# An antibody Fv against a Thermoactinomycetaceae response regulator

A phenylalanine in a short loop between helices was the most distinctive residue of this site. The target was a response regulator transcription factor from Thermoactinomycetaceae, possibly a single domain of it.

Target sequence: MEEHQVDLTPMERKVAIQIAKGKTNAEIADHLFISQRRVGQLISSIKRKWQVHSRVLIGMMALHLGWATLAIHPRTVEVLEKKVHVR

Starting Fv: VH: QVHLVQSGAEVKEPGSSVTVSCKASGGSFSDAIFSWVRQAPGQGLEWMGGINVSSGTTTSAQRFQGRVTFTADESTTTVYMDLSSLRSDDTAVYYCARVEESPPDGYGSDGSSFFGSWGQGTLVTVSS VL: EIVMTQSPATLSLSSGERATLSCRASRSIYGALAWYQQKPGQAPRLLIYDASKRATGFSARFAGSGSGTEFTLTISSLQSEDSAIYYCQQGYDLHALTFGQGTKVEIK

All structures and binding changes here were computed predictions, not measurements. Numbering runs sequentially along each chain. Binder residues are marked heavy or light, and unmarked residues belong to the target.

## Heavy CDR2 and the D30–F33 patch

Candidate 1 combined two heavy mutations, N to A at position 52 and P to V at position 103. The asparagine had grazed A29, D30, F33 and I34, and the proline had rested on Q41. Owing to the pair, the predicted complex weakened. No reliable pose emerged, and neither mutation could be blamed alone.

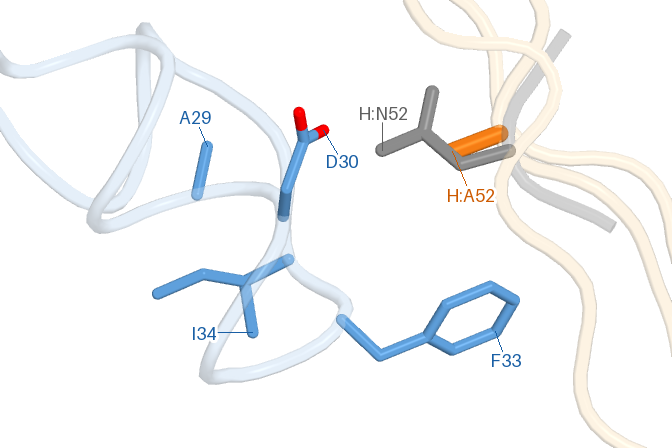
Heavy N to A at position 52 near A29, D30, F33 and I34, with the old side chain gray, the new one orange and target residues blue. The close-ups each come from a single predicted structure, whose polar contacts are dashed; only those that persist from model to model count as bonds in the text.

Candidate 2 changed heavy T to K at position 57, where threonine had leaned on D30. My guess from the prediction was that binding stayed about the same. Lysine also lay against D30, without forming a salt bridge, while light Y30 lost its contact with P10.

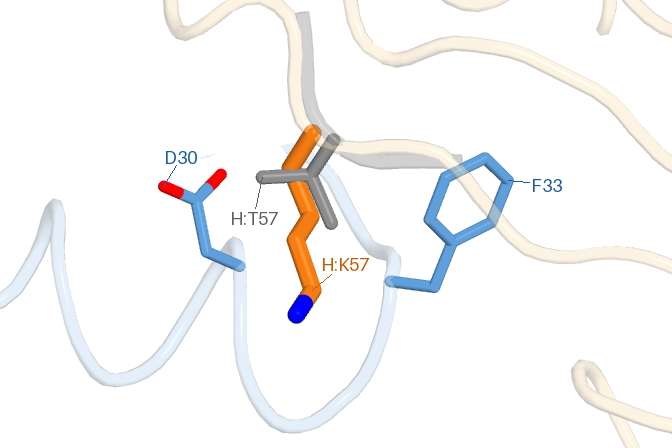
Heavy T to K at position 57, beside D30 and F33.

Candidate 3 changed heavy N to I at position 52, replacing the asparagine that skimmed this patch. The predicted effect was favorable, and this became the best design so far. Isoleucine settled against F33, as did light H95, and heavy I33 reached S35. A nonpolar side chain probably suited the aromatic ring better than an amide.

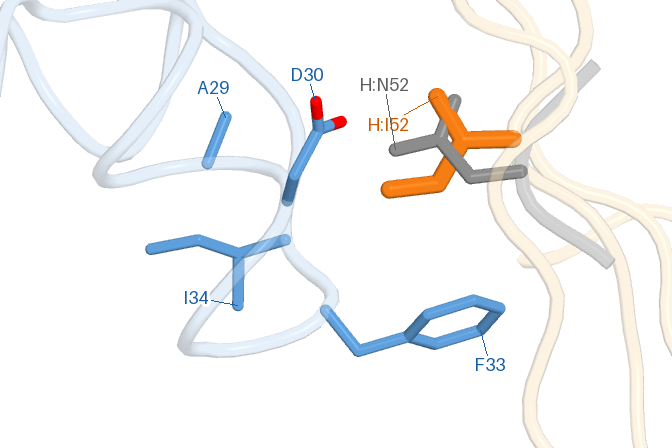
Heavy N to I at position 52, with A29, D30, F33 and I34.

## Heavy CDR3 beside T9

Candidate 4 changed heavy D to P at position 110. Aspartate had nestled against T9 and M11, near the like-charged E12, hydrogen bonding to T9, to the M11 backbone and, through its own backbone, to R38. Introducing proline sharply decreased predicted affinity. The binder could not be placed reliably, perhaps because the rigid ring distorted the backbone that held R38.

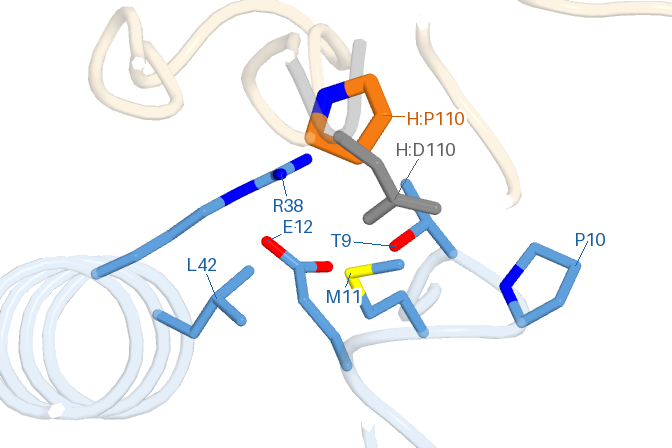
Heavy D to P at position 110, with T9, M11, E12 and R38.

Candidate 5 changed heavy S to L at position 109, where serine had only brushed T9. As modeled, the mutation appeared to impair binding. Leucine brushed T9 just as lightly, so the contacts did not explain the loss.

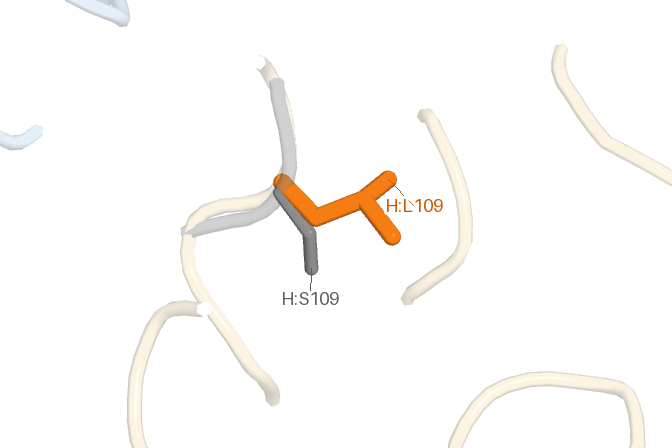
Heavy S to L at position 109, with no target residue close enough to draw.

## The heavy loops from D30 to R38

Candidate 6 changed heavy I to R at position 52, where isoleucine had lain against F33. The prediction showed no real change from the best design so far, and isoleucine stayed. Arginine contacted A29, D30 and F33, formed a salt bridge with D30 and hydrogen bonded to the I34 backbone. Lost packing, of heavy I33 against S35 and light L94 against F33, may have offset those gains.

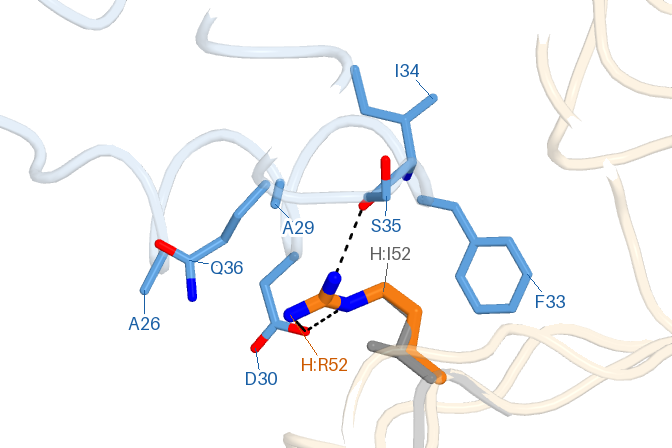
Heavy I to R at position 52, with A29, D30, F33 and I34.

Candidate 7 changed heavy E to R at position 101. Glutamate had sat against S35 and R38, hydrogen bonding to the side chain and backbone of S35. With this charge reversal, the predicted complex weakened greatly. No dependable pose remained, and a positive charge beside R38 was plausibly repelled.

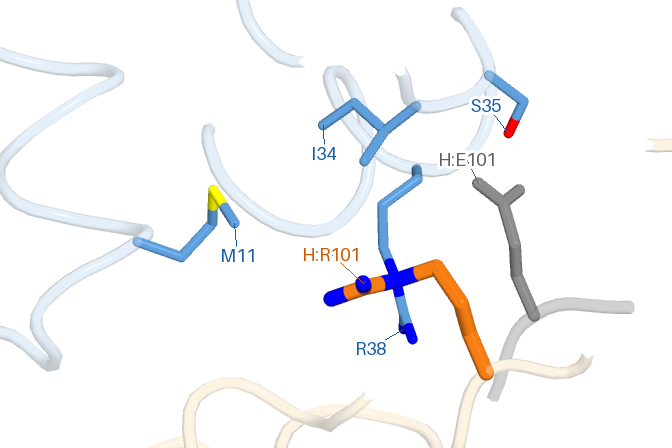
Heavy E to R at position 101, with M11, I34, S35 and R38.

Candidate 8 paired heavy S to T at position 55 with heavy G to A at position 106. Serine had hydrogen bonded to D30, and glycine had skimmed Q5, S45, R48 and K49. My reading of the prediction was that the pair weakened binding. Threonine kept the bond and added packing against D30, while alanine made no lasting contact. The loop may have needed glycine's flexibility, though neither mutation was tried alone.

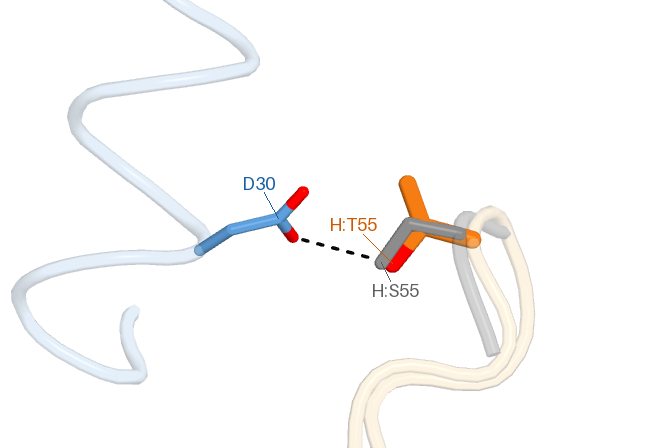
Heavy S to T at position 55, beside D30.

Candidate 9 repeated heavy T to K at position 57, now alongside heavy I52. Here threonine had both touched D30 and hydrogen bonded to it. The computed effect was favorable, and lysine was carried forward. It lay across D30 and F33, and heavy E101 gained a salt bridge with R38, although light L94 and light H95 slipped off F33. Since the same mutation had been neutral earlier, its benefit apparently depended on heavy I52.

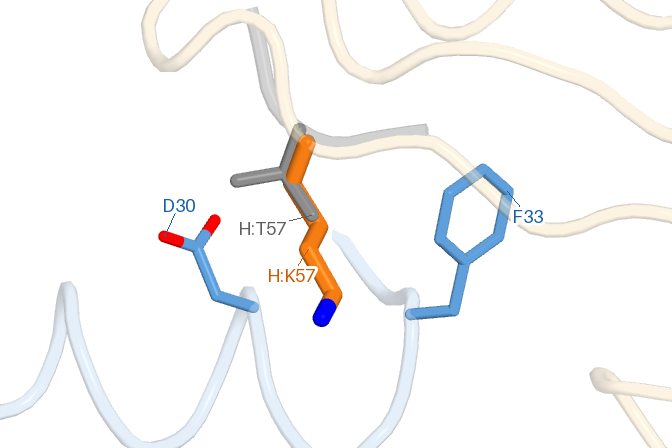
Heavy T to K at position 57, with D30 and F33.

## The heavy and light CDR3 loops

Candidate 10 combined heavy D to S at position 110 with light G to T at position 91. Aspartate had bonded to T9, M11 and R38 while sitting near E12, and glycine had made no consistent contact. Introducing both increased predicted affinity, and both were kept. Serine retained the T9 packing and the backbone bond to R38, while threonine still had no stable contact. Heavy P104 reached S45, light L94 and light H95 regained F33, and heavy E101 lost its salt bridge with R38. Relief of repulsion from E12 or a reshaped light loop could have helped, but their shares were not separable.

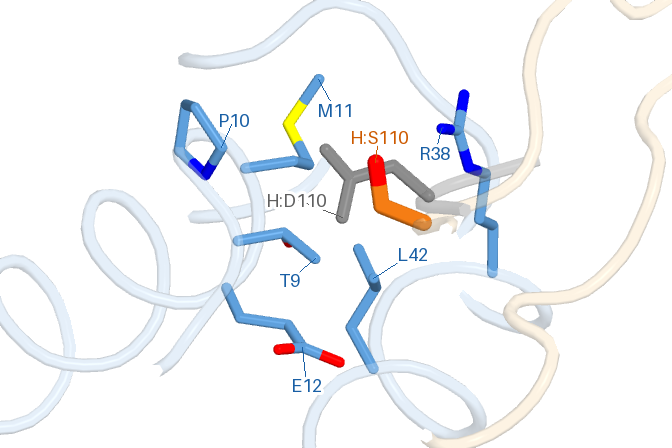
Heavy D to S at position 110, with T9, M11, E12 and R38.

Candidate 11 joined heavy S to H at position 55 with light L to F at position 94. Serine had bonded to D30, and leucine had rested on F33. The modeled pair appeared to impair binding severely. Histidine kept the D30 bond and reached A26, and phenylalanine still met F33. The contacts did not account for the drop, though added bulk was a possible cause.

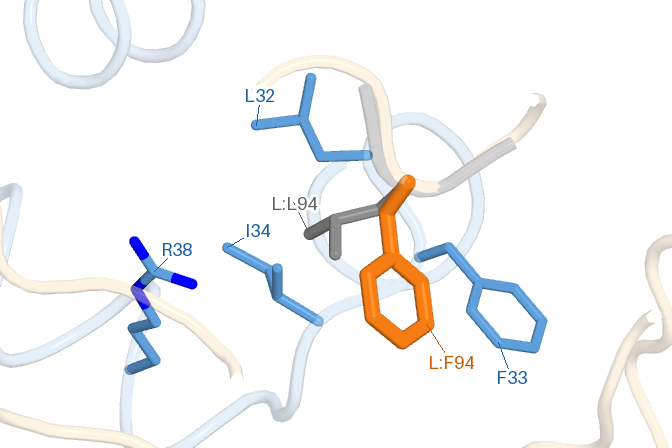
Light L to F at position 94, with L32, F33, I34 and R38.

Candidate 12 combined heavy E to D at position 101 with heavy Y to F at position 107. Glutamate had held S35, touched R38 and by now formed a salt bridge with R37, while the tyrosine's backbone had bonded to K49. The result was a large predicted regression from the best design so far. Aspartate kept only the R38 packing, and phenylalanine had no persistent contact. R38 traded its bond with heavy S113 for one with the heavy S102 backbone, and heavy I33 left S35. Aspartate was probably too short to reach S35 and R37, although its effect was not isolated.

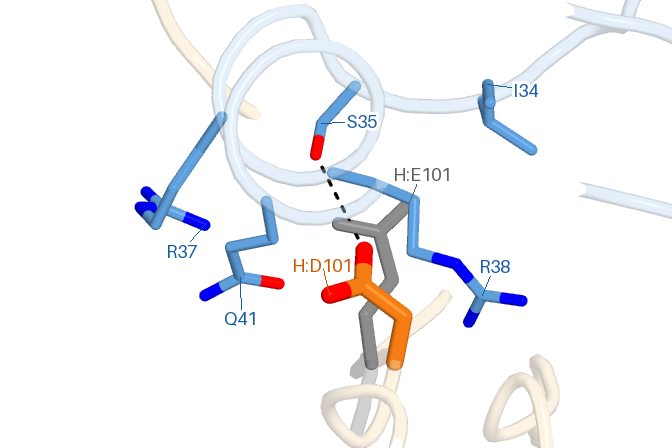
Heavy E to D at position 101, with S35, R37 and R38.

## Light CDR3 at F33

Candidate 13 changed light L to V at position 94, where leucine had leaned on F33. Owing to this mutation, the modeled complex weakened. Valine only grazed L32 and F33, and light H95 lost its F33 packing. Branching close to the backbone may have disturbed the loop.

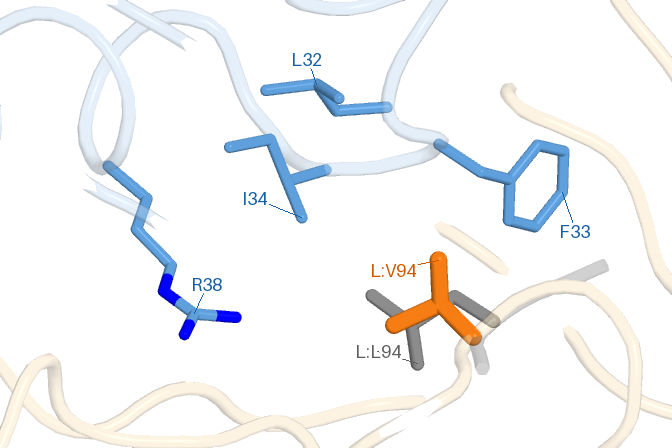
Light L to V at position 94, with L32, F33, I34 and R38.

Candidate 14 changed light L to Q at position 94, replacing the same F33 contact. My guess from the model was that binding was essentially unchanged, and leucine stayed. Glutamine merely brushed L32, F33 and I34, which suggested that losing leucine's own packing did not explain the valine result.

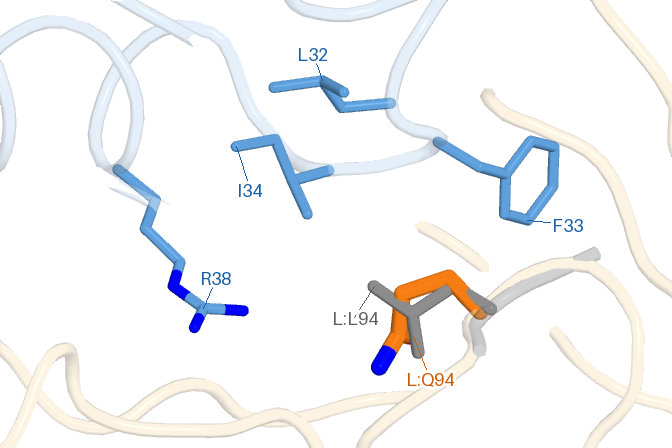
Light L to Q at position 94, with L32, F33, I34 and R38.

## Heavy CDR3 from S35 to K49

Candidate 15 changed heavy E to L at position 101, where glutamate had engaged S35, R37 and R38. The predicted effect was strongly unfavorable, with no trustworthy pose. Leucine's side chain could supply neither hydrogen bonds nor negative charge, which likely mattered in this polar, basic patch.

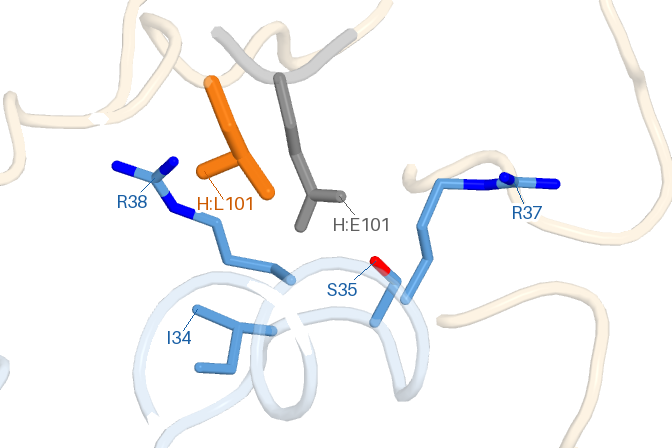
Heavy E to L at position 101, with I34, S35, R37 and R38.

Candidate 16 changed heavy Y to N at position 107, whose backbone had bonded to K49. Introducing asparagine left predicted affinity about the same, and it was not kept. The K49 bond disappeared, while heavy S110 gained a hydrogen bond to T9 that may have compensated.

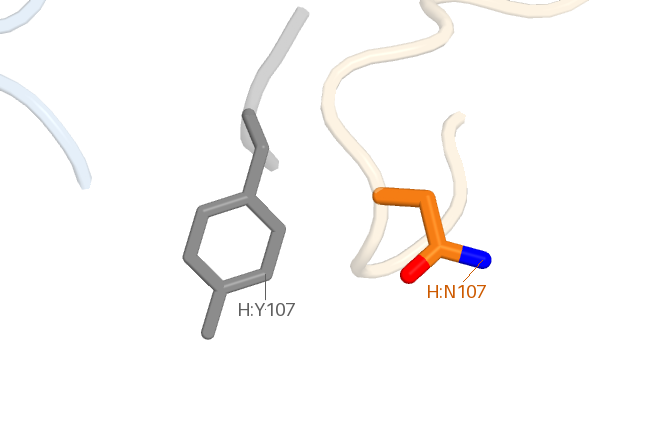
Heavy Y to N at position 107, with the old binder laid onto the new pose and no target residue close enough to draw.

Candidate 17 changed heavy Y to G at position 107, again at the backbone contact with K49. As modeled, it appeared to leave binding largely unaffected, so tyrosine stayed. Glycine preserved the bond, implying that the aromatic ring contributed little.

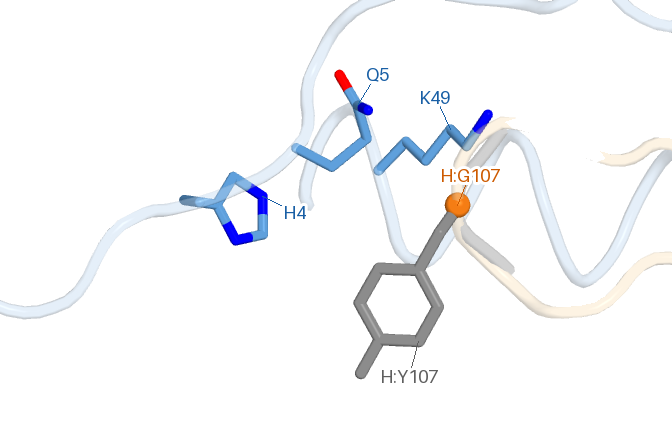
Heavy Y to G at position 107, with H4, Q5 and K49.

## The whole interface

Candidate 10 was the best overall, with a confidently modeled interface and far better predicted binding than the start. It carried heavy N to I at position 52, T to K at position 57 and D to S at position 110, plus light G to T at position 91.

Final Fv: VH: QVHLVQSGAEVKEPGSSVTVSCKASGGSFSDAIFSWVRQAPGQGLEWMGGIIVSSGKTTSAQRFQGRVTFTADESTTTVYMDLSSLRSDDTAVYYCARVEESPPDGYGSSGSSFFGSWGQGTLVTVSS VL: EIVMTQSPATLSLSSGERATLSCRASRSIYGALAWYQQKPGQAPRLLIYDASKRATGFSARFAGSGSGTEFTLTISSLQSEDSAIYYCQQTYDLHALTFGQGTKVEIK

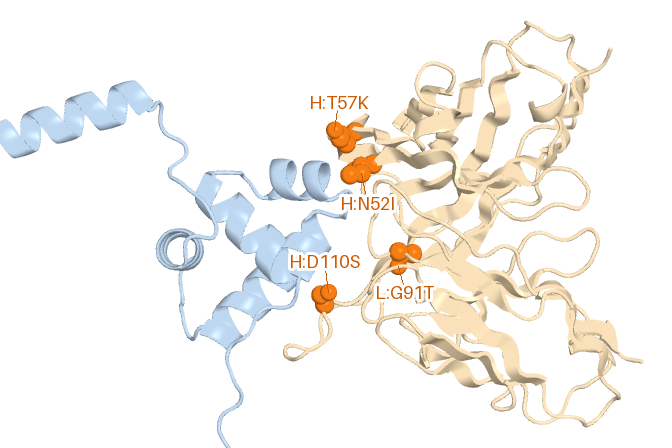
The final complex, with the target pale blue, the binder pale orange and side chains that differ from the start as orange spheres.

The predictions favored surrounding F33 with heavy I33, I52, K57 and T59 and light L94 and H95, while the small heavy S55 bonded to D30. Isoleucine or arginine served at heavy 52, and lysine helped at heavy 57 once isoleucine was present. Light 94 accepted leucine or glutamine but disfavored valine.

In heavy CDR3, the predictions favored glutamate's length and charge at position 101, facing S35 and R37. Heavy P104 lay along Q41, L42 and S45, and the small heavy residues S110, G111 and S113 held R38. Serine at heavy 110 was supported only together with light T91, while the side chain at heavy 107 seemed dispensable. The predictions argued most strongly against replacing heavy E101, putting proline at heavy 110, or combining heavy H55 with light F94, and less sharply against leucine at heavy 109.